# Mutating a minibinder against a DUF1735 domain-containing protein

The surface this binder covers is built from beta strands, the loops beside them and a short helix, with a mix of greasy and polar side chains. It belongs to a DUF1735 domain-containing protein from Xanthomonadaceae, and the sequence shown may be just one domain of it. The binder has 67 residues. All structures and effects described here come from computation, with none measured in the lab.

Target sequence: MFLDAKNEFSTAQTIATANSTNVIDLTPLKAAARDVGVGQPVYLVLTTPTAMAGSSPTLTVALQTDDNAAFSSAATLFTSAALTPADFAKGPIVIPLPSGAEKYLRLSYTAGGTVSAGTVTAGLSLDAQRWKAYPRNYVA

Starting binder: DDYIWFFRLGNHYYAVAEFEDKNGRKVPVYAITAEPLSREKIEEMRREIIEFGRKRGLIPVPMEKFQ

Modelled complex:
């Protein structure tokens, strides 16, 4: 009932160099003495309901945080390198959130190449069952 | 000497390295691929992460220097 939080940055947002249409406000959780990612892992989940098309199209995604809703002094918690249509075609891309989130989160998108079609859906998820460590492929 | 980690999660392979921005804040960079890892793909992803960080003015951080 109270935990059906649907934390979406973007719902089929057209891929272009832009910020996510939504900002996630963590203030209610912090007021309840909860921090995002403390005690329970939180994941960024990215999908492309409409696949990217164009000339060498890519999407770079950075997670930003700020105590100011205008993001006047935004800090980057992580960034992806350029993601391709082939990367998204294999299923959702899942990135664990690091510590350090402040009151507000948003995504900053950078479109590479020429993007003539494509949308992104991005949100936070607490469902850890979709990822596991795979020792065979982890070691350097 | 190696500050780039490789792992698999779901249907993707990840390479991650820590960088610092000009203010000393740590910024992990993730290169992600749907292609199976080969020796050649691993070296491609290493170059990709390093070049990505360089273009954004990020400084690579060797992992063993922060222990």
């Amino acid at each position: 009932m109270f935990l059906d939080a649907k934390n979406e940055f973007s719902t089929a947002q057209t891929i272009a160099t832009a910020n996510s249409t939504n900002v996630i406000d963590l203030t209610p959780l912090k007021a309840a003495a909860r921090d995002v990612g403390v005690g329970q892992p939180v994941y960024l989940v990215l999908t492309t309901p409409t696949a990217m098309a164009g000339s060498s199209p890519t999407l770079t995604v950075a997670l930003q945080t700020d105590d100011n809703a205008a993001f006047s002094s935004a800090a980057t918690l992580f960034t992806s390198a350029a993601l391709t249509p082939a990367d998204f075609a294999k299923g959702p891309i899942v990135i664990p959130l690091p510590s350090g989130a402040e009151k507000y989160l948003r995504l900053s998108y950078t479109a590479g190449g020429t993007v003539s079609a494509g949308t992104v859906t991005a949100g936070l998820s607490l469902d850890a069952q979709r990822w596991k460590a795979y020792p065979r492929n982890y070691v350097a | 000497d190696d500050y780039i980690w490789f792992f698999r999660l779901g249907n993707h392979y990840y390479a991650v390295a820590e960088f610092e921005d000009k203010n000393g804040r740590k910024v992990p960079v993730y290169a992600i691929t749907a292609e199976p890892l080969s020796r050649e793909k691993i070296e491609e992803m290493r170059r990709e992460i390093i070049e990505f960080g360089r273009k954004r003015g990020l400084i690579p951080v060797p992992m063993e220097k922060f222990q």

Each variant is made from the working design, the best one so far, and compared with it. Mutations are always in the binder.

## Glu48Gln

Problem: What happens when Glu48Gln removes a negative charge from the binder's first helix?

Solution: Predicted binding is improved, and Gln48 enters the working design. Both glutamate and glutamine rest against the target's Ala81, so the contacts do not explain the gain. A neutral amide may be easier to accommodate beside that small nonpolar residue.

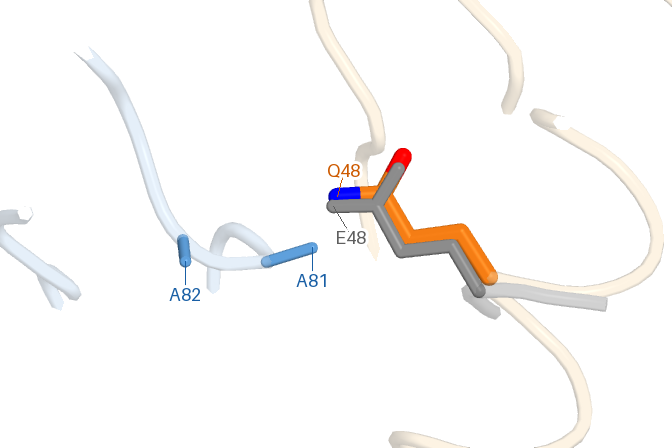
Glu48Gln near the target's Ala81 and Ala82, with the old side chain in gray, the new one in orange and target residues in blue. Throughout, dashed lines are the polar contacts of just the one model drawn; the text counts only contacts that most of the models share.

## Ile4Tyr

Problem: How does Ile4Tyr, an aromatic swap in the binder's opening loop, fare?

Solution: The variant ranks lower, and Ile4 stays. Neither side chain keeps a lasting contact with the target, so the cause is unclear and may lie within the binder itself.

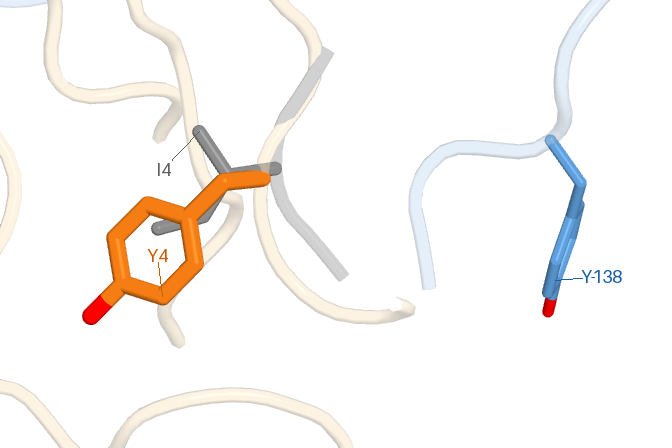
Ile4Tyr with the target's Tyr138.

## Phe52Val

Problem: What comes of shrinking a side chain on the first helix with Phe52Val?

Solution: Predicted affinity rises, and Val52 is carried forward. Phenylalanine touches the target's Thr60, Thr79, Ser80 and Ala81, whereas valine reaches only Ala81. Elsewhere, the binder's Leu9 gains contact with target Pro96 and its Arg56 with target Thr79, while its Gln48 leaves Ala81. Removing the ring may let the binder settle more comfortably against these small residues.

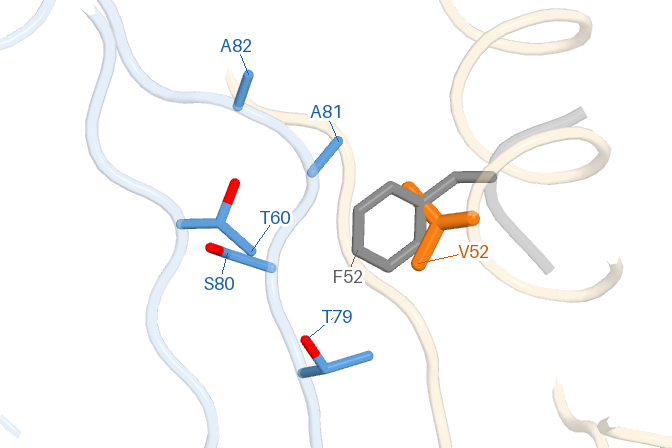
Phe52Val beside target residues Thr60, Thr79, Ser80, Ala81 and Ala82.

## His12Leu and Ile32Thr

Problem: What follows from His12Leu in the binder's second strand together with Ile32Thr in its third?

Solution: The variant ranks far lower and is dropped. No reliable bound arrangement emerges. In the working design, His12 hydrogen-bonds to the backbone of target Asp87 and touches Lys90, Gly91 and Ile93, while Ile32 nestles against the target's Leu83, Ile93 and Ile95. Leucine's side chain cannot make that bond, and threonine offers less nonpolar surface, so either change could be responsible.

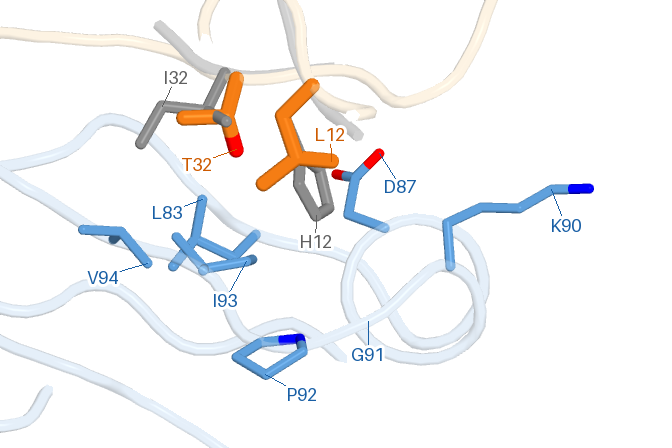
His12Leu and Ile32Thr laid onto the working design's pose, with target residues including Leu83, Asp87, Lys90 and Ile93.

## Thr33Leu and Glu64Lys

Problem: What is the effect of pairing Thr33Leu, in the third strand, with the loop charge reversal Glu64Lys?

Solution: Predicted affinity falls sharply, so neither is kept. Thr33 only grazes target Asp87, and Leu33 has no persistent partner, nor does either residue at position 64. Nearby, the binder's Tyr14 and Ile32 lose their packing against target Val94 and Ile95 respectively, and its Ala34 loses a backbone hydrogen bond to target Asp87. New contacts with the target's Phe78, Asp87 and Pro92 apparently do not compensate. The damage looks indirect and cannot be assigned to one mutation.

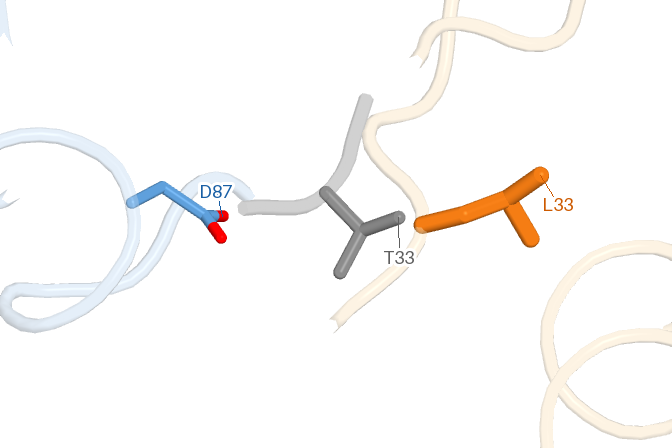
Thr33Leu next to the target's Asp87.

## Ile42Arg

Problem: Does it matter if Ile42Arg puts a positive charge on the first helix?

Solution: Predicted binding is essentially unchanged, and Ile42 remains. Isoleucine just brushes target Val139 and arginine finds no regular partner, though the binder's Val27 picks up target Phe78. Position 42 seems peripheral.

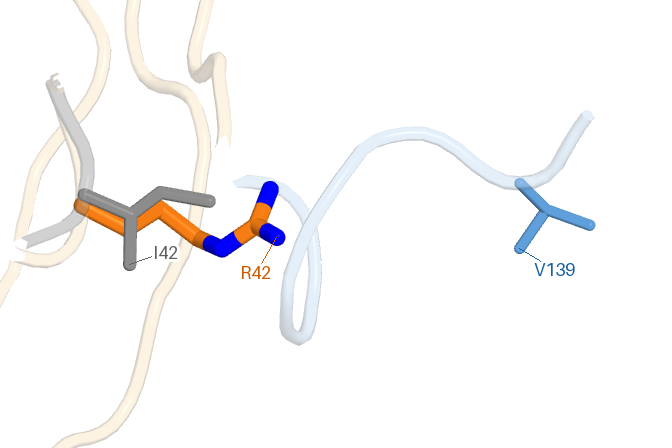
Ile42Arg with the target's Val139.

## Tyr30Ala

Problem: What does Tyr30Ala, which trims a third-strand side chain to a methyl group, do?

Solution: It is predicted to weaken binding and is set aside. Alanine keeps the backbone hydrogen bonds to the target's Thr79 and Ala81, but gives up the ring's contacts with Phe78, Ile95 and Pro96. The binder's Leu9 also loses target Tyr43. The strands still pair, which suggests that the ring adds hydrophobic packing the backbone cannot supply.

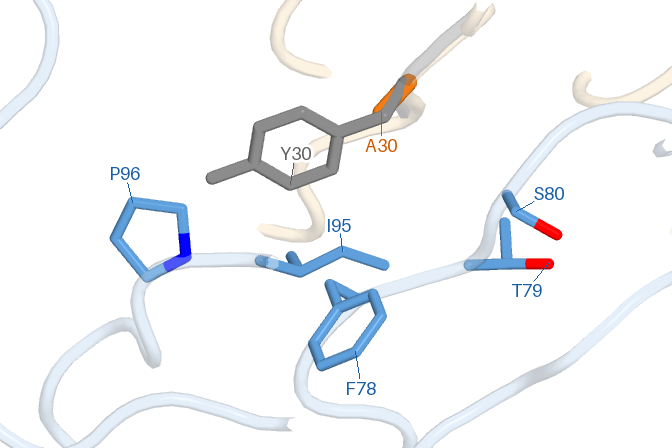
Tyr30Ala among target residues Phe78, Thr79, Ser80, Ile95 and Pro96.

## Pro28Arg and Lys65His

Problem: How does the binder respond to Pro28Arg in the third strand plus Lys65His in a loop near its end?

Solution: The pair is predicted to strengthen binding, and both join the working design. Pro28 lies against target Phe78 and makes a backbone hydrogen bond with Thr79. Arg28 keeps that bond, adds another with target Leu77, and exchanges Phe78 for Pro98. Proline lacks a backbone NH, so replacing it plausibly extends the strand pairing.

The binder's Tyr30 also gains a hydrogen bond to the backbone of target Pro96, and its Ala34 and Gln48 gain packing against target Asp87 and Ala81 respectively. Position 65 stays clear of the target, making Arg28 the likelier contributor, though this variant does not separate the two.

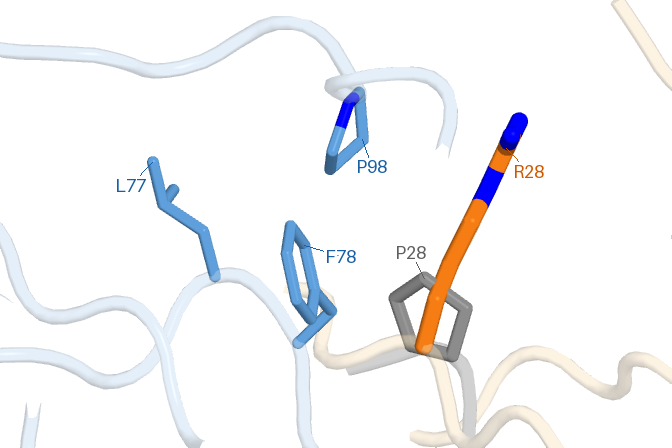
Pro28Arg with the target's Leu77, Phe78 and Pro98.

## Tyr14Trp and Tyr30Met

Problem: What if two strand tyrosines change at once, through Tyr14Trp and Tyr30Met?

Solution: Predicted binding is greatly reduced, and both tyrosines stay. Trp14 touches the target's Val94, Ile95 and Pro96 but loses tyrosine's hydrogen bond to the Val94 backbone. Met30 retains the strand pairing and contacts with target Phe78 and Ile95, yet loses both the packing and the hydrogen bond at Pro96. The binder's Ala34 also stops leaning on target Asp87. The missing hydroxyl groups may matter, but their separate shares are unknown.

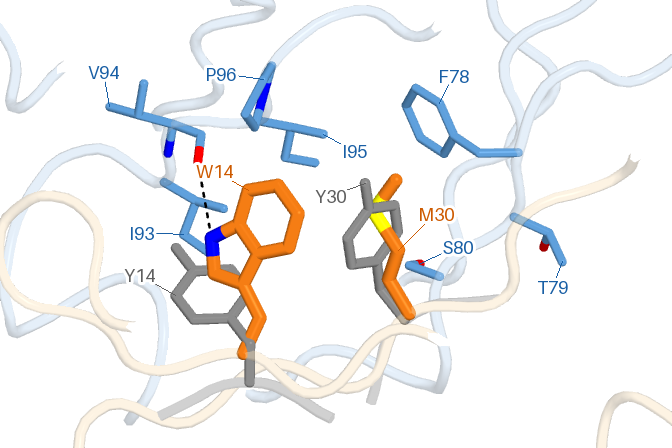
Tyr14Trp and Tyr30Met with target residues including Phe78, Val94, Ile95 and Pro96.

## Tyr3Lys

Problem: Where does Tyr3Lys, in the opening loop, leave the design?

Solution: It ranks about level with the working design and is not adopted. Neither residue engages the target consistently, which fits the lack of an effect.

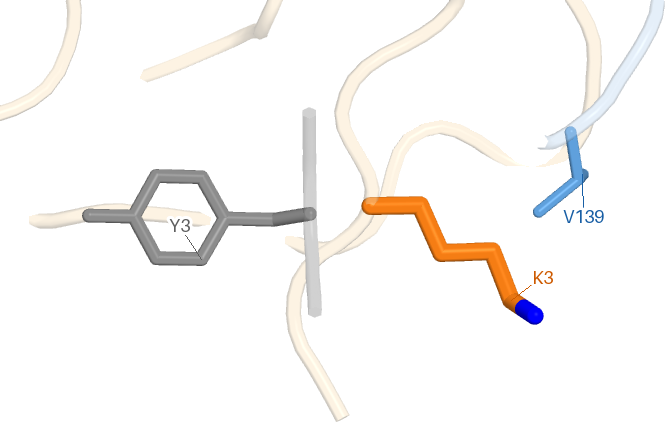
Tyr3Lys with the target's Val139.

## Tyr30Arg

Problem: What results when Tyr30Arg replaces the ring with a long, charged side chain?

Solution: The variant ranks much lower and is discarded. Its placement on the target is too uncertain to read contacts from. Tyrosine lies among the target's Phe78, Ile95 and Pro96, where a charge would probably be costly to bury. That could explain why the strand pairing survives with alanine while no dependable complex appears with arginine.

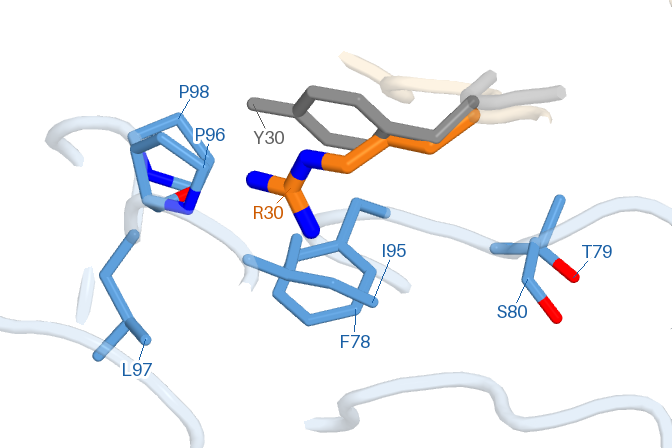
Tyr30Arg laid onto the working design's pose, with target residues including Phe78, Ile95 and Pro96.

## Gln48Met

Problem: How does Gln48Met, a nonpolar swap on the first helix, compare?

Solution: Predicted affinity holds steady, so Gln48 is retained. Methionine meets target Ala81 just as glutamine does. Taken with the earlier glutamate, this suggests that being uncharged matters more here than having an amide.

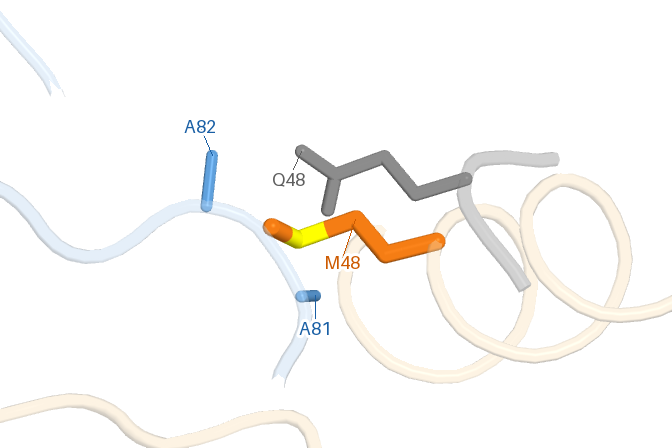
Gln48Met beside the target's Ala81 and Ala82.

## Arg28Val and Ile32Asp

Problem: What do Arg28Val and Ile32Asp do together in the third strand?

Solution: The variant ranks far below the working design and is left behind. No trustworthy complex is predicted. Valine could still pair through its backbone, but may not reach target Pro98 as arginine does. Aspartate would bring a charge to the target's greasy Leu83, Ile93 and Ile95. That looks the harsher change, though neither is tested alone.

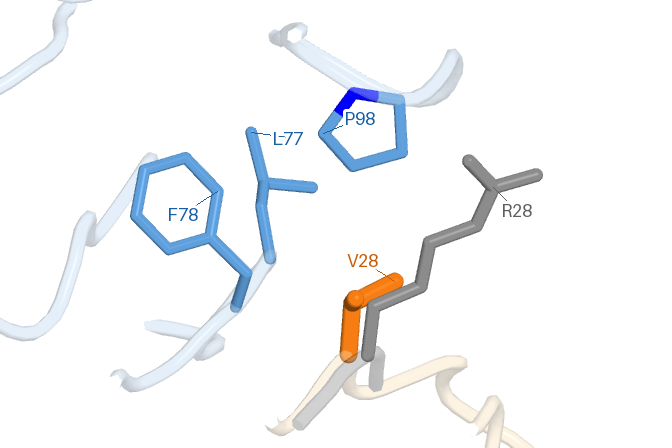
Arg28Val laid onto the working design's pose, with the target's Leu77, Phe78 and Pro98.

## Ile32Asn

Problem: What does Ile32Asn, a neutral polar replacement of similar size, do on its own?

Solution: Predicted binding is severely reduced, and Ile32 stays. The binder no longer takes up a well-defined position. This single mutation shows that a change at position 32 is enough to upset the modelled complex, probably because an amide is a poor partner for the target's Leu83, Ile93 and Ile95.

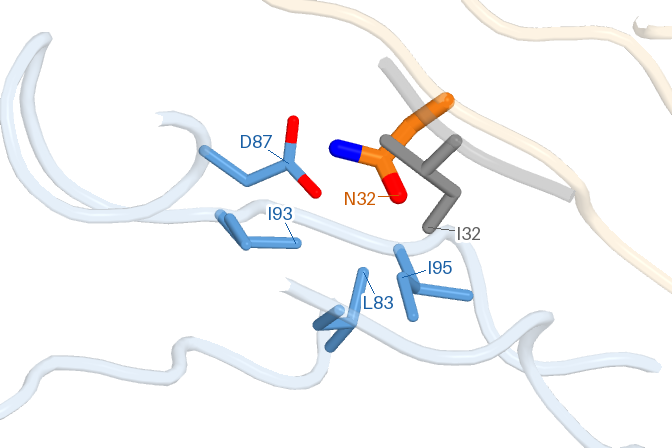
Ile32Asn among target residues Leu83, Asp87, Ile93 and Ile95.

## Arg28Glu

Problem: What is the result of reversing a third-strand charge with Arg28Glu?

Solution: Predicted affinity falls, and Arg28 is kept. Glutamate preserves the backbone bonds to the target's Leu77 and Thr79 and forms a salt bridge with its Arg136, which the binder's Trp5 now touches too. However, the contact with target Pro98 disappears, and the binder's Leu9 and Tyr30 both lose target Pro96, hydrogen bond included. The side chain therefore matters as well as the backbone, and the salt bridge seems a poor trade for the two prolines.

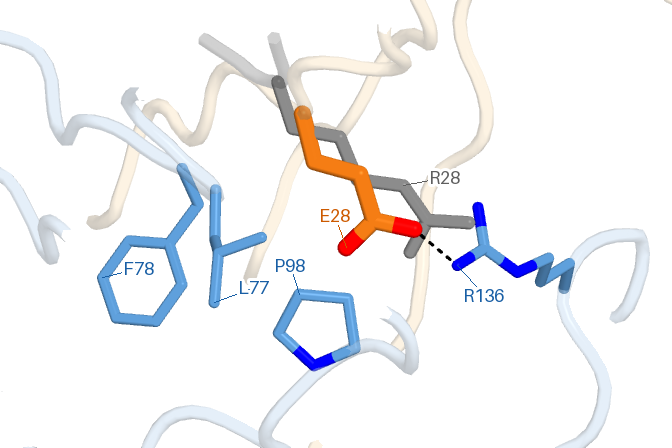
Arg28Glu with the target's Leu77, Phe78, Pro98 and Arg136.

## Phe7Trp and Ile32Tyr

Problem: How do two larger side chains, Phe7Trp in the first strand and Ile32Tyr in the third, fare?

Solution: The variant ranks much lower, and neither is carried forward. The prediction cannot place the binder with confidence. Phe7 ordinarily rests on target Pro96, and Ile32 against the target's Leu83, Ile93 and Ile95. Either bigger ring could crowd its site, so this only hints at a size limit for position 32.

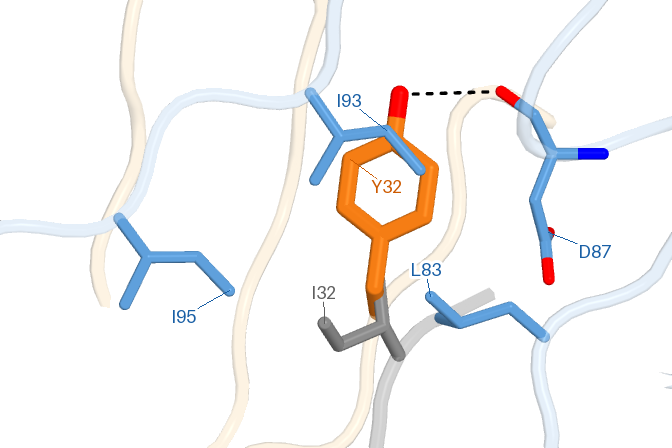
Ile32Tyr beside target residues Leu83, Asp87, Ile93 and Ile95.

## Asn11Gln and Ala34Tyr

Problem: What changes when Asn11Gln and Ala34Tyr enlarge two loop residues?

Solution: Predicted binding is about the same, and the working design stands. Gln11 still touches target Lys90 but loses asparagine's hydrogen bond to its backbone. Tyr34 keeps alanine's contacts with the target's Asp87 and Lys90 and adds Ala86. The binder shifts, its His12 trading target Lys90 for Gly91. Gains and losses may simply cancel.

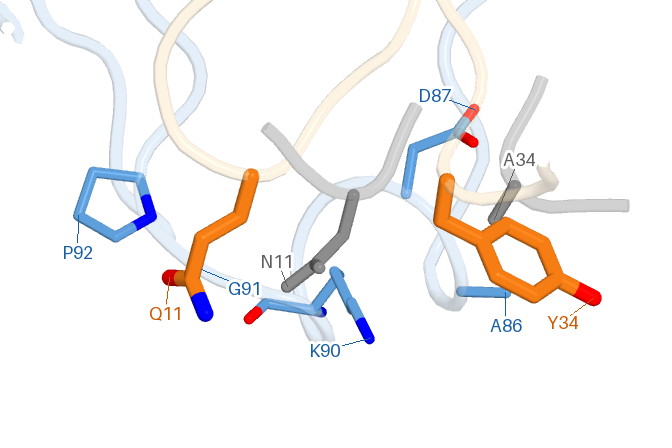
Asn11Gln and Ala34Tyr with target residues including Ala86, Asp87 and Lys90.

## The final design

The best design carries Pro28Arg, Glu48Gln, Phe52Val and Lys65His. It ranks far higher than the starting binder, and its interface is predicted with confidence.

Final binder: DDYIWFFRLGNHYYAVAEFEDKNGRKVRVYAITAEPLSREKIEEMRRQIIEVGRKRGLIPVPMEHFQ

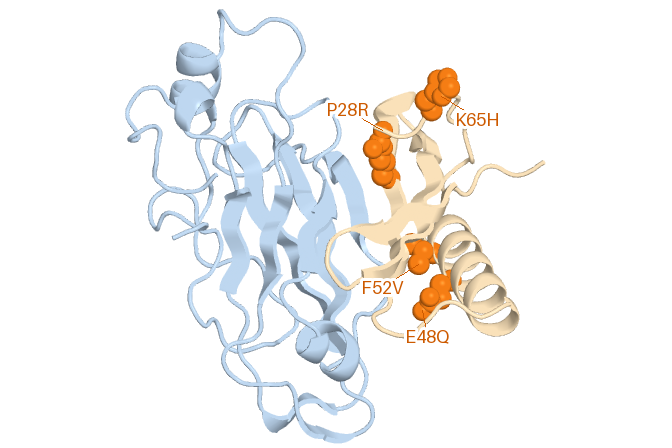
The final complex, with the target in pale blue, the binder in pale orange and side chains that differ from the start as orange spheres.

## What this target wants

The predictions favor a binder strand that pairs with the target's backbone at Leu77, Thr79 and Ala81, through binder positions 28 and 30. Arginine is the preferred residue tried at 28, offering a backbone NH and reaching target Pro98.

Two side chains on that strand stand out. Binder position 30 suits tyrosine, which covers the target's Phe78, Ile95 and Pro96 and hydrogen-bonds to the Pro96 backbone. Position 32 suits the branched, hydrophobic isoleucine, set against the target's Leu83, Ile93 and Ile95. The binder's His12 and Tyr14 add hydrogen bonds to the target backbone and seem worth keeping, although neither is tested alone. Facing target Ala81, the predictions prefer an uncharged residue at binder position 48 and a compact valine at 52.

They disfavor alanine or arginine at binder position 30, polar replacements at 32, glutamate at 28 or 48, and a bulky phenylalanine at 52.